Designing a nanobody against the flagellar secretion chaperone FliS

Target, FliS from Sphingomonadales: MLDTLARPNGGAPNNTALQSYGRIALDARVAGASPHQLIAMLYQRLESLMREAHEAARFGNSARRLRATERALTIVDGLDTTLDMKRGGDVARALHEVYGLLRSRLLDGRAEGLGEAVNSVGEIRAAWVEMAAQLRGIAAN

Starting nanobody, numbered sequentially along the chain: DVQLQASGGGSVQAGGSLRLSCVASQNIDSMVILGWYRQVPGSQRERVALIFLGRPIYAGSVEGRFTISRDNAKNSIYLQMNNLKPEDSAVYYCRASYGTIYWGQGTQVTVSS

Folding the sequences together gives this model.
């Protein structure tokens, strides 16, 4: 588990997505990093591990698949357990449901389901990147 | 499985407006990404507008002209397209995700100069 995900929650930011991850947002401010940047890095790592598990499943390499799966589940569980369900509302609930589906696909281990899950994680990562750019005003220019 | 039914396309002159609708077969409250993409023949499908975790995100080419919205009671998302330009001509697809990606059938938008 990443240590930054265990820190106590501070004040909520102006953004609903940041409210869903209040502990991550507080830790990012203390460390001088962007909260969206930290979340995007976690999704990038998760996407890479799930892609590795998907490829291993395609080629029947169960040992490699299980290792990638264990590492991916660690990230999924960390993201899921740090959700601020009280402040995040429908957004936090939606993310919690996604993490449940990702966990299910990883545990099932079939290549088709893993491939679909890789695509979904990649889309969510890209949306986090776009949202972060929009909040900085870069996409609006 | 979620089925998405897109509608509202058509032909319009430049400067005109259209409103696209997409109805989902299931509750959309829990969907992480809802949005609209478009595709011109021979090109990759490109993002137009998304609602990501409750926040609208627009492609730069449509910002200020297009507005995405949702109506959870009707399981619907909408794209209001104002000040349309010929380069907005494309097949528009709605999309929804909550761990699985669902696509609607396309609806054609044609903008004549």
């Amino acid at each position: 588990m990443l240590d930054t995900l265990a820190r106590p929650n501070g004040g909520a930011p102006n953004n609903t997505a940041l409210q869903s991850y209040g502990r991550i947002a507080l830790d990012a401010r203390v460390a001088g990093a962007s909260p969206h940047q930290l979340i995007a890095m976690l999704y990038q790592r998760l996407e890479s591990l799930m892609r590795e598990a998907h490829e291993a499943a395609r080629f029947g390499n169960s040992a490699r698949r299980l290792r990638a799966t264990e590492r991916a589940l660690t990230i999924v569980d960390g993201l899921d357990t740090t959700l601020d369900m009280k402040r995040g509302g429908d957004v936090a609930r939606a993310l919690h449901e996604v993490y449940g589906l990702l966990r299910s696909r990883l545990l099932d281990g079939r290549a088709e389901g893993l491939g679909e899950a890789v695509n979904s994680v990649g889309e969510i990562r890209a949306a986090w990147v776009e949202m972060a750019a929009q909040l900085r005003g870069i996409a609006a220019n | 499985d979620v089925q998405l039914q897109a509608s509202g396309g058509g032909s319009v002159q430049a400067g005109g407006s259209l409103r696209l609708s997409c109805v989902a077969s299931q509750n959309i409250d829990s969907m992480v990404i809802l949005g609209w993409y478009r595709q011109v023949p021979g090109s990759q499908r490109e993002r137009v507008a998304l609602i990501f975790l409750g926040r609208p995100i627009y492609a730069g080419s449509v910002e200020g002209r297009f507005t995405i919205s949702r109506d959870n009671a009707k399981n619907s998302i909408y794209l209001q397209m104002n000040n349309l330009k010929p380069e907005d001509s494309a097949v528009y697809y709605c999309r929804a995700s909550y761990g699985t990606i669902y696509w609607g059938q396309g609806t054609q938008v044609t903008v004549s100069s």

Every structure and outcome here is a computed prediction, not a laboratory measurement.

1. Is changing the binder by F52→I, I57→Q and R95→N harmful or helpful to the complex? Prediction: Harmful. In the starting design, F52 lies against target I124, A127, W128 and M131, I57 meets target E130 and M131, and R95 forms a salt bridge with target E123. The variant cannot be placed reliably. Losing an aromatic ring, a hydrophobic side chain or a charge could each be responsible.

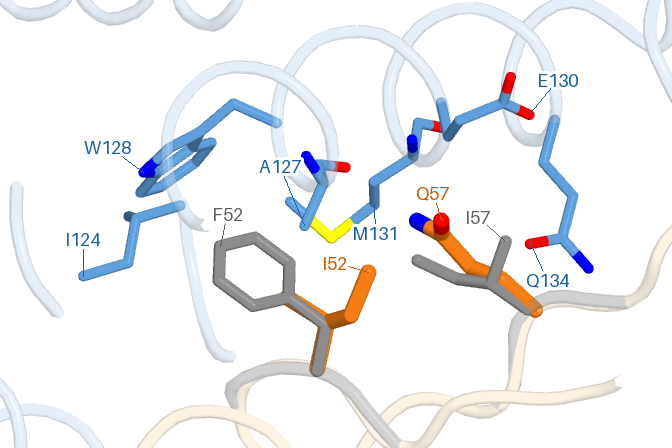
F52→I and I57→Q are laid onto the earlier pose near target I124, W128, E130 and M131, with old side chains gray, new ones orange and target residues blue. Only one of the repeated predictions is pictured each time, with dashes for its possible hydrogen bonds; the description keeps to bonds found in a majority of the models.

2. True or false: the L53→A, G99→A variant would outperform the running best. Prediction: False, it would underperform. Binder L53 rests on target V91, L95 and W128, while the backbone of binder G99 hydrogen-bonds to target S120. No dependable pose emerges. Alanine may fall short of the hydrophobic patch or restrict a loop that glycine leaves flexible.

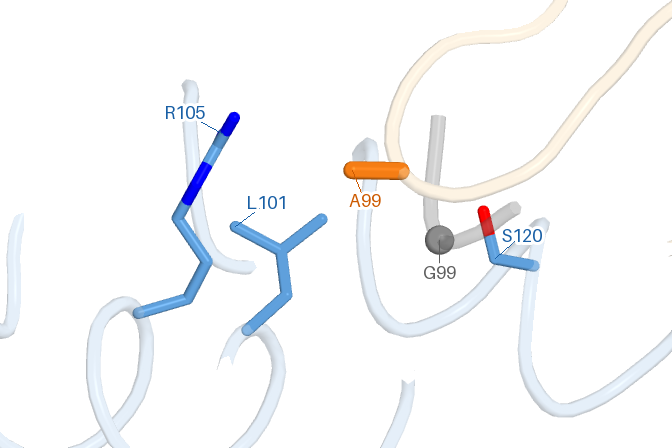
G99→A is shown beside target L101, R105 and S120.

3. Is the L53→E, T100→G variant worth pursuing for binding? Prediction: No, it binds worse. Binder T100 only grazes target L101, R105 and S120, whereas binder L53 occupies a nonpolar patch that probably suits a carboxylate poorly. The variant's placement is uncertain, and neither change can be blamed alone.

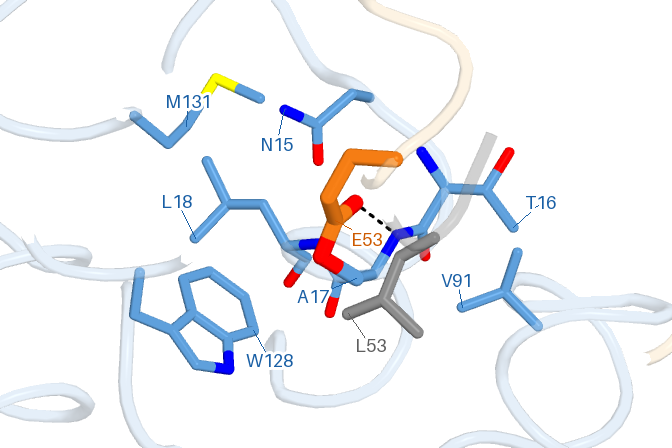
L53→E is shown near target A17, V91, W128 and M131.

4. Is I33→F a gain or a loss for binding? Prediction: Seemingly a loss. I33, in the binder's CDR1, sits against target E123 and I124. Phenylalanine keeps the position hydrophobic and adds bulk, but without a trustworthy pose the contacts cannot explain the loss.

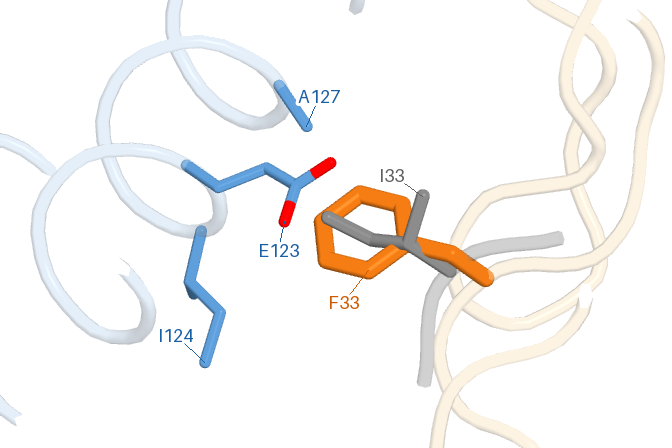
I33→F is shown with target E123, I124 and A127.

5. Do S30→E, F52→W and I101→L make a better or a worse binder? Prediction: A worse binder. Beforehand, binder S30 hydrogen-bonds to target E97, and binder I101 touches target N119 and S120. The new contacts are unresolved. Glutamate might be repelled by target E97, or tryptophan might crowd the site that binder F52 fills.

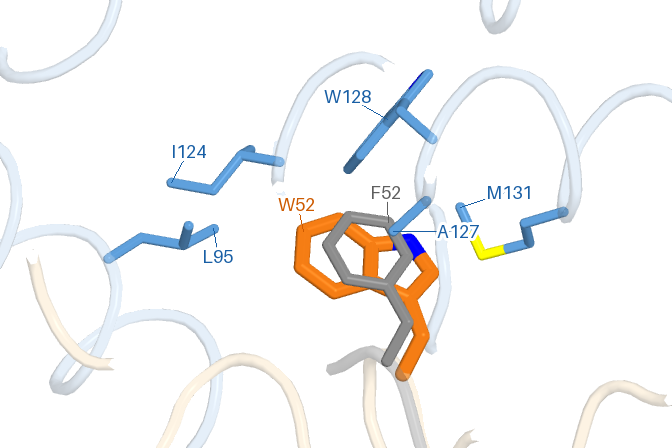
F52→W is shown among target L95, I124, A127, W128 and M131.

6. Is the combination R55→F, P56→L and I57→L deleterious to binding? Prediction: Yes, deleterious. In the binder's CDR2, R55 and I57 both contact target M131, while P56 brushes target Q134. The variant has no convincing pose, though removing proline could loosen the loop. The starting design remains the running best.

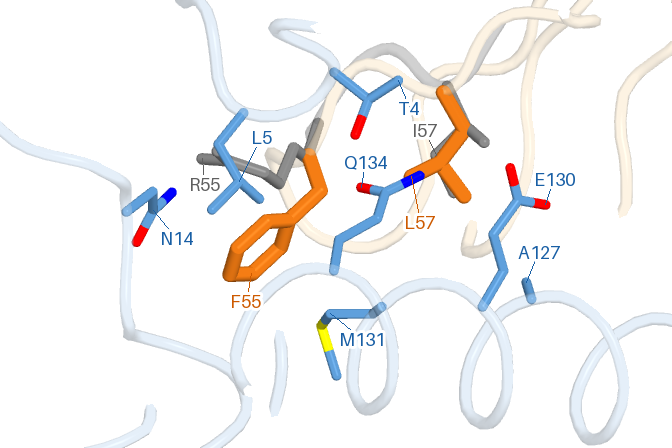
R55→F and I57→L are shown near target A127, E130, M131 and Q134.

7. Are Y98→R and I101→F harmful or helpful to the complex? Prediction: Helpful, and both CDR3 changes enter the running best. Binder F101 keeps isoleucine's contacts with target N119 and S120 and also reaches target E123, against which binder R95 stops packing. Binder R98, like the tyrosine, only skims target V98 and L101, but also approaches target E97. Broader packing or charge attraction could account for the gain.

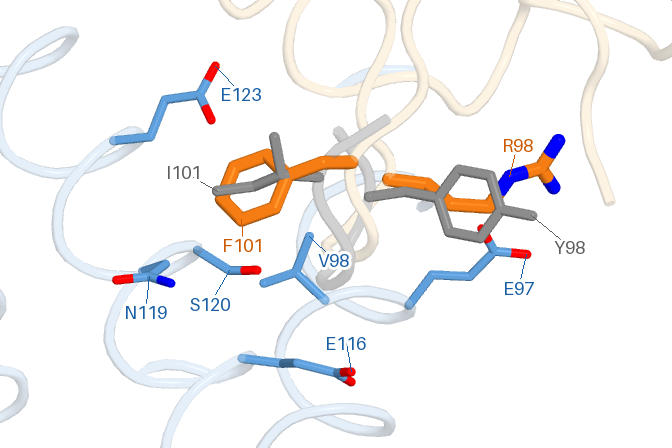
I101→F and Y98→R are shown with target E97, V98, N119, S120 and E123.

8. True or false: the L53→A, F101→V variant would outperform the running best. Prediction: False, it would underperform. Binder position 53 gives up target V91, L95 and W128, keeping only A17. Binder V101 leaves target N119 and S120 and scarcely reaches E123. New contacts from binder V32 to target L95 and binder R95 to target E123 apparently do not compensate.

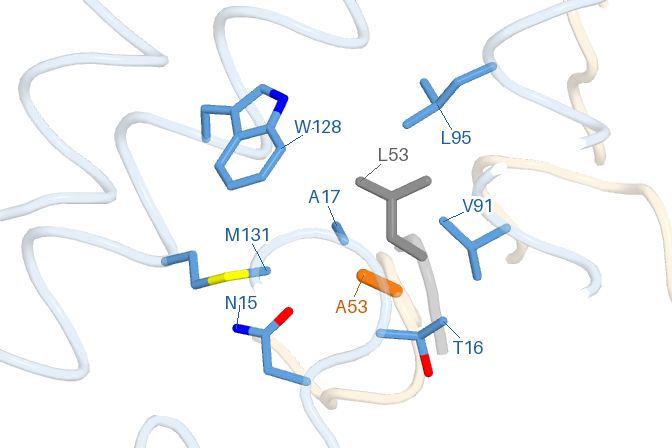
L53→A is shown near target A17, V91, L95, W128 and M131.

9. Is L53→A alone worth pursuing for binding? Prediction: No, it binds worse. Alanine still reaches target A17 and V91 but loses L95 and W128. Binder V32 picks up target L95 and binder R98 gains a salt bridge to target E97, yet the design still falls behind. This isolated change suggests that leucine's reach into the hydrophobic patch matters.

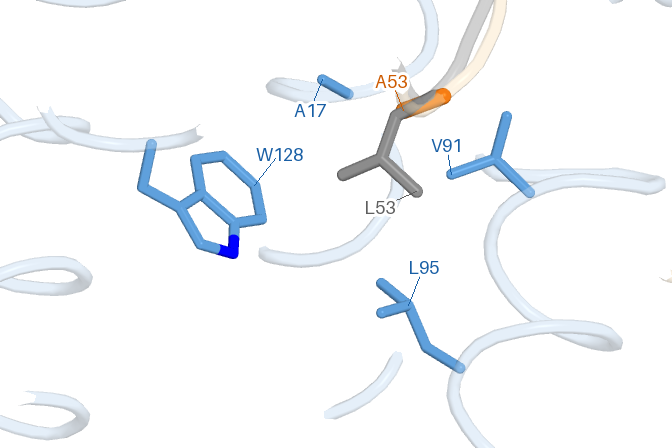
L53→A is shown with target A17, V91, L95 and W128.

10. Is R55→F a gain or a loss for binding? Prediction: Seemingly a gain, so it joins the running best. Arginine leans on target M131 and L135, and phenylalanine keeps both while adding target Q134. A neutral ring probably suits this largely nonpolar helix surface better than a charged side chain. The loss in trial 6 may therefore reflect the accompanying changes or the earlier background.

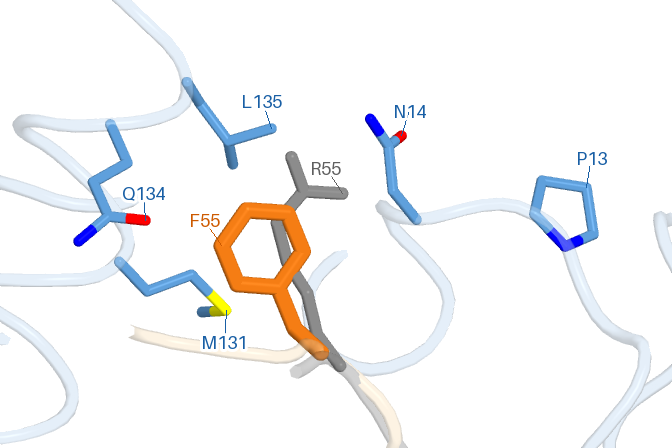
R55→F is shown beside target M131, Q134 and L135.

11. Do S30→T and I33→F make a better or a worse binder? Prediction: A better binder, and both are carried forward. Binder T30 settles against target A94, which serine only brushes in the preceding design. Binder F33 spans target E123, I124 and A127, where isoleucine meets only I124, and binder I57 lets go of target A127. Since I33→F alone loses in trial 4, its effect seems to depend on T30 or the other changes adopted since, unless T30 supplies the gain itself.

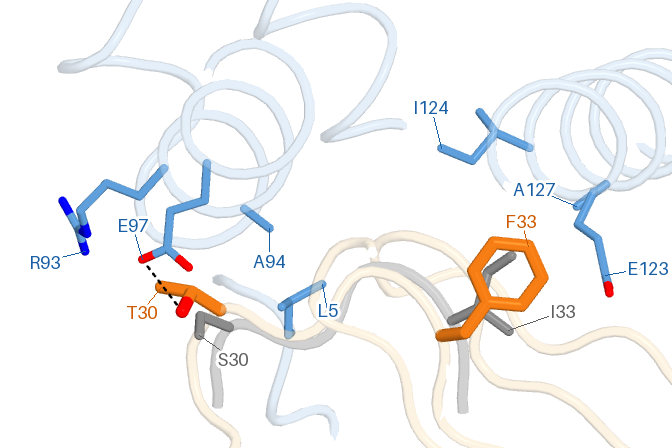
I33→F and S30→T are shown with target A94, E97, E123, I124 and A127.

12. Is the pair V32→Y and L53→F deleterious to binding? Prediction: Yes, strongly deleterious. Binder Y32 keeps valine's contacts with target A94 and V98 and adds I124, but binder F53 loses target A17 and W128. Binder T30 and F33 also lose target A94 and I124, respectively. Despite gains elsewhere, including a hydrogen bond from binder Y37 to target E123, the larger rings may disturb the fit of their neighbors.

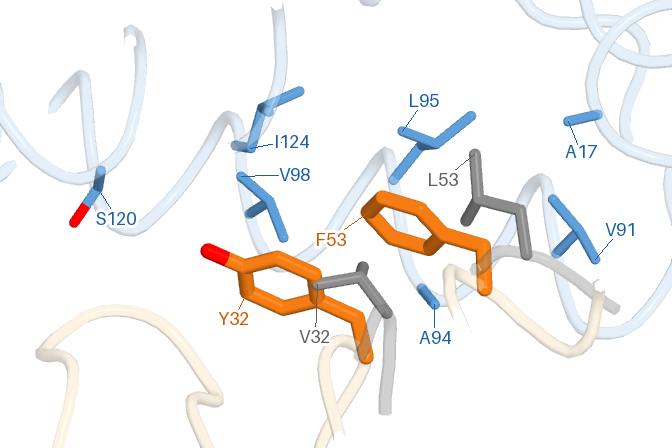
L53→F and V32→Y are shown among target V91, A94, L95, V98 and I124.

13. Is S97→R harmful or helpful to the complex? Prediction: Very harmful. Binder S97 has no lasting target contact, whereas arginine forms a salt bridge with target E123 and hydrogen-bonds to target S120. However, S120 loses its hydrogen bond to the backbone of binder G99 and its packing with binder F101. Arginine may be competing with its CDR3 neighbors for the same space.

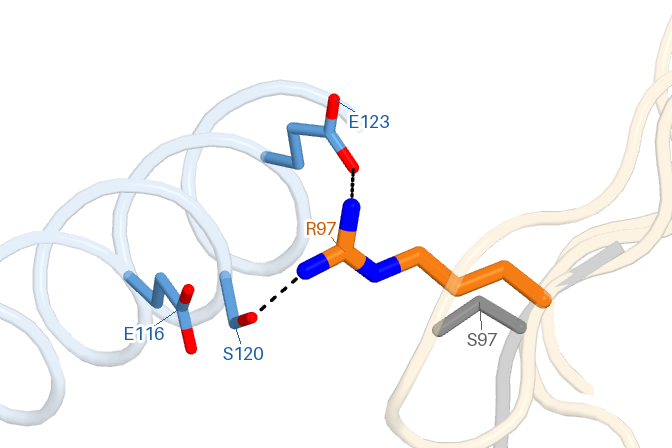
S97→R is shown beside target E116, S120 and E123.

14. True or false: the T30→S, F52→I variant would outperform the running best. Prediction: False, it would fall far behind. The changes remove a methyl group from the residue touching target A94 and the ring lying on target I124, A127, W128 and M131. No reliable pose results. F52→I also features in the loss in trial 1, which points to the ring, although that change is never tested alone.

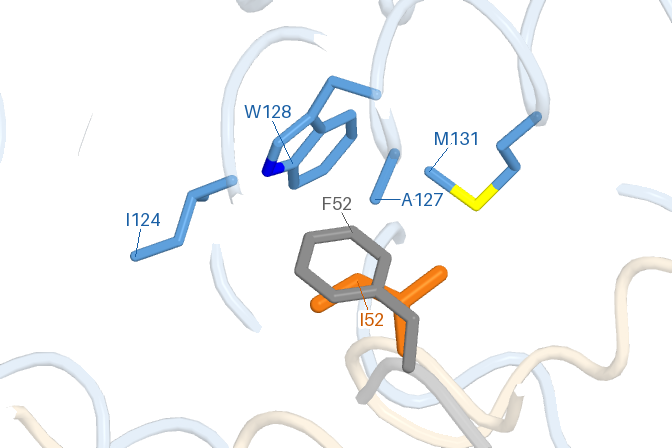
F52→I is shown with target I124, A127, W128 and M131.

15. Is the L53→A, F55→K, F101→I variant worth pursuing for binding? Prediction: No, it binds far worse. In the running best, binder L53 covers the patch around target L95, F55 lies along target M131, Q134 and L135, and F101 meets target S120 and E123. The variant's pose is uncertain, but trimming hydrophobic surface at all three sites, and adding charge at one, plausibly explains the drop.

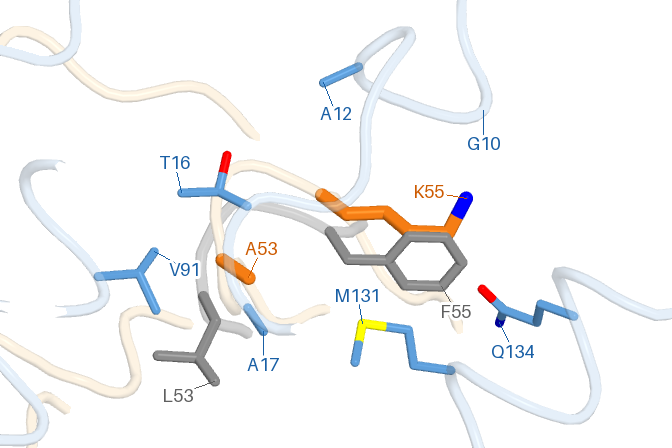
L53→A and F55→K are shown near target A17, V91, M131 and Q134.

16. Is the S97→R, G99→V, F101→V variant a gain or a loss for binding? Prediction: Seemingly a gain, and all three changes are kept. Binder R97, unlike serine, engages the target, forming a salt bridge with E123, hydrogen-bonding to the E116 backbone and lying along N119 and S120. Binder V99 trades glycine's hydrogen bond for packing against target L101, E116, A117 and S120, while binder V101 makes no lasting contact. Binder R98 now rests on target V98 and L101. Compared with trial 13, removing the ring may make room for arginine, though no single change can take the credit.

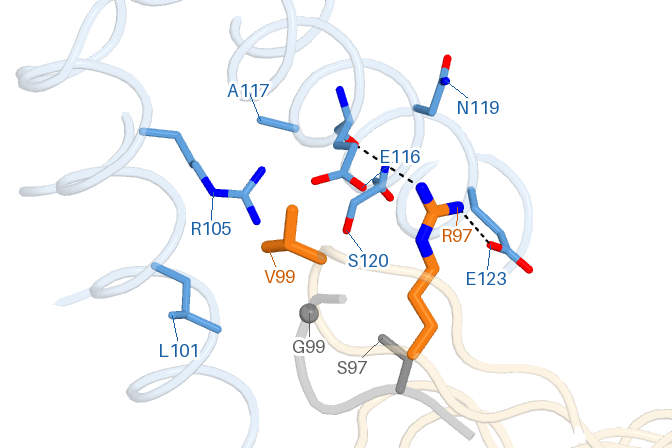
G99→V and S97→R are shown with target L101, E116, A117, N119, S120 and E123.

The best design overall comes from trial 16 and is predicted to bind far better than the start, with a confidently modelled interface. It carries S30→T, I33→F, R55→F, S97→R, Y98→R, G99→V and I101→V.

Its sequence: DVQLQASGGGSVQAGGSLRLSCVASQNIDTMVFLGWYRQVPGSQRERVALIFLGFPIYAGSVEGRFTISRDNAKNSIYLQMNNLKPEDSAVYYCRARRVTVYWGQGTQVTVSS

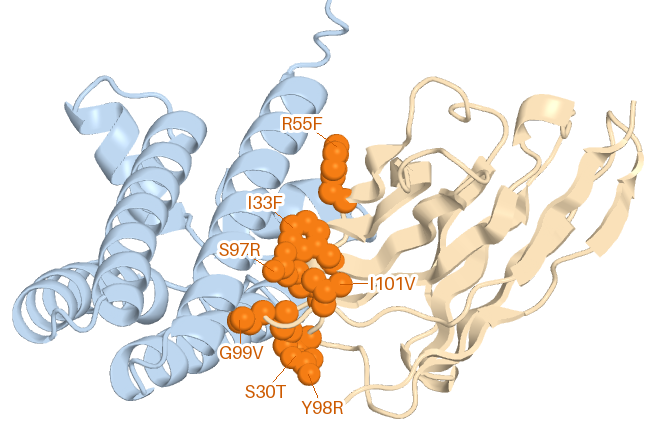
The whole final complex shows the target in pale blue and the binder in pale orange, with side chains that differ from the start as orange spheres.

The predictions favor a hydrophobic CDR2 laid against the target's helices: binder F52 on target I124, A127, W128 and M131, binder L53 on target V91 and L95, and binder F55 on target M131, Q134 and L135. Single changes support L53 and F55 most directly. In CDR1, they favor compact T30 and V32 alongside F33, whose ring succeeds only in the later context.

Charged target residues take polar partners: E123 pairs with binder R95 and R97, E130 with binder R47, and R105 and E116 with binder T100. In the binder's CDR3, R97 is favored together with valines at 99 and 101, with R98 adding packing.

The predictions argue against shortening binder L53 or introducing R97 while G99 and F101 remain. Less certainly, because these changes come only in combinations, they also disfavor replacing binder F52, putting a charge at 53, and enlarging 32 and 53 together.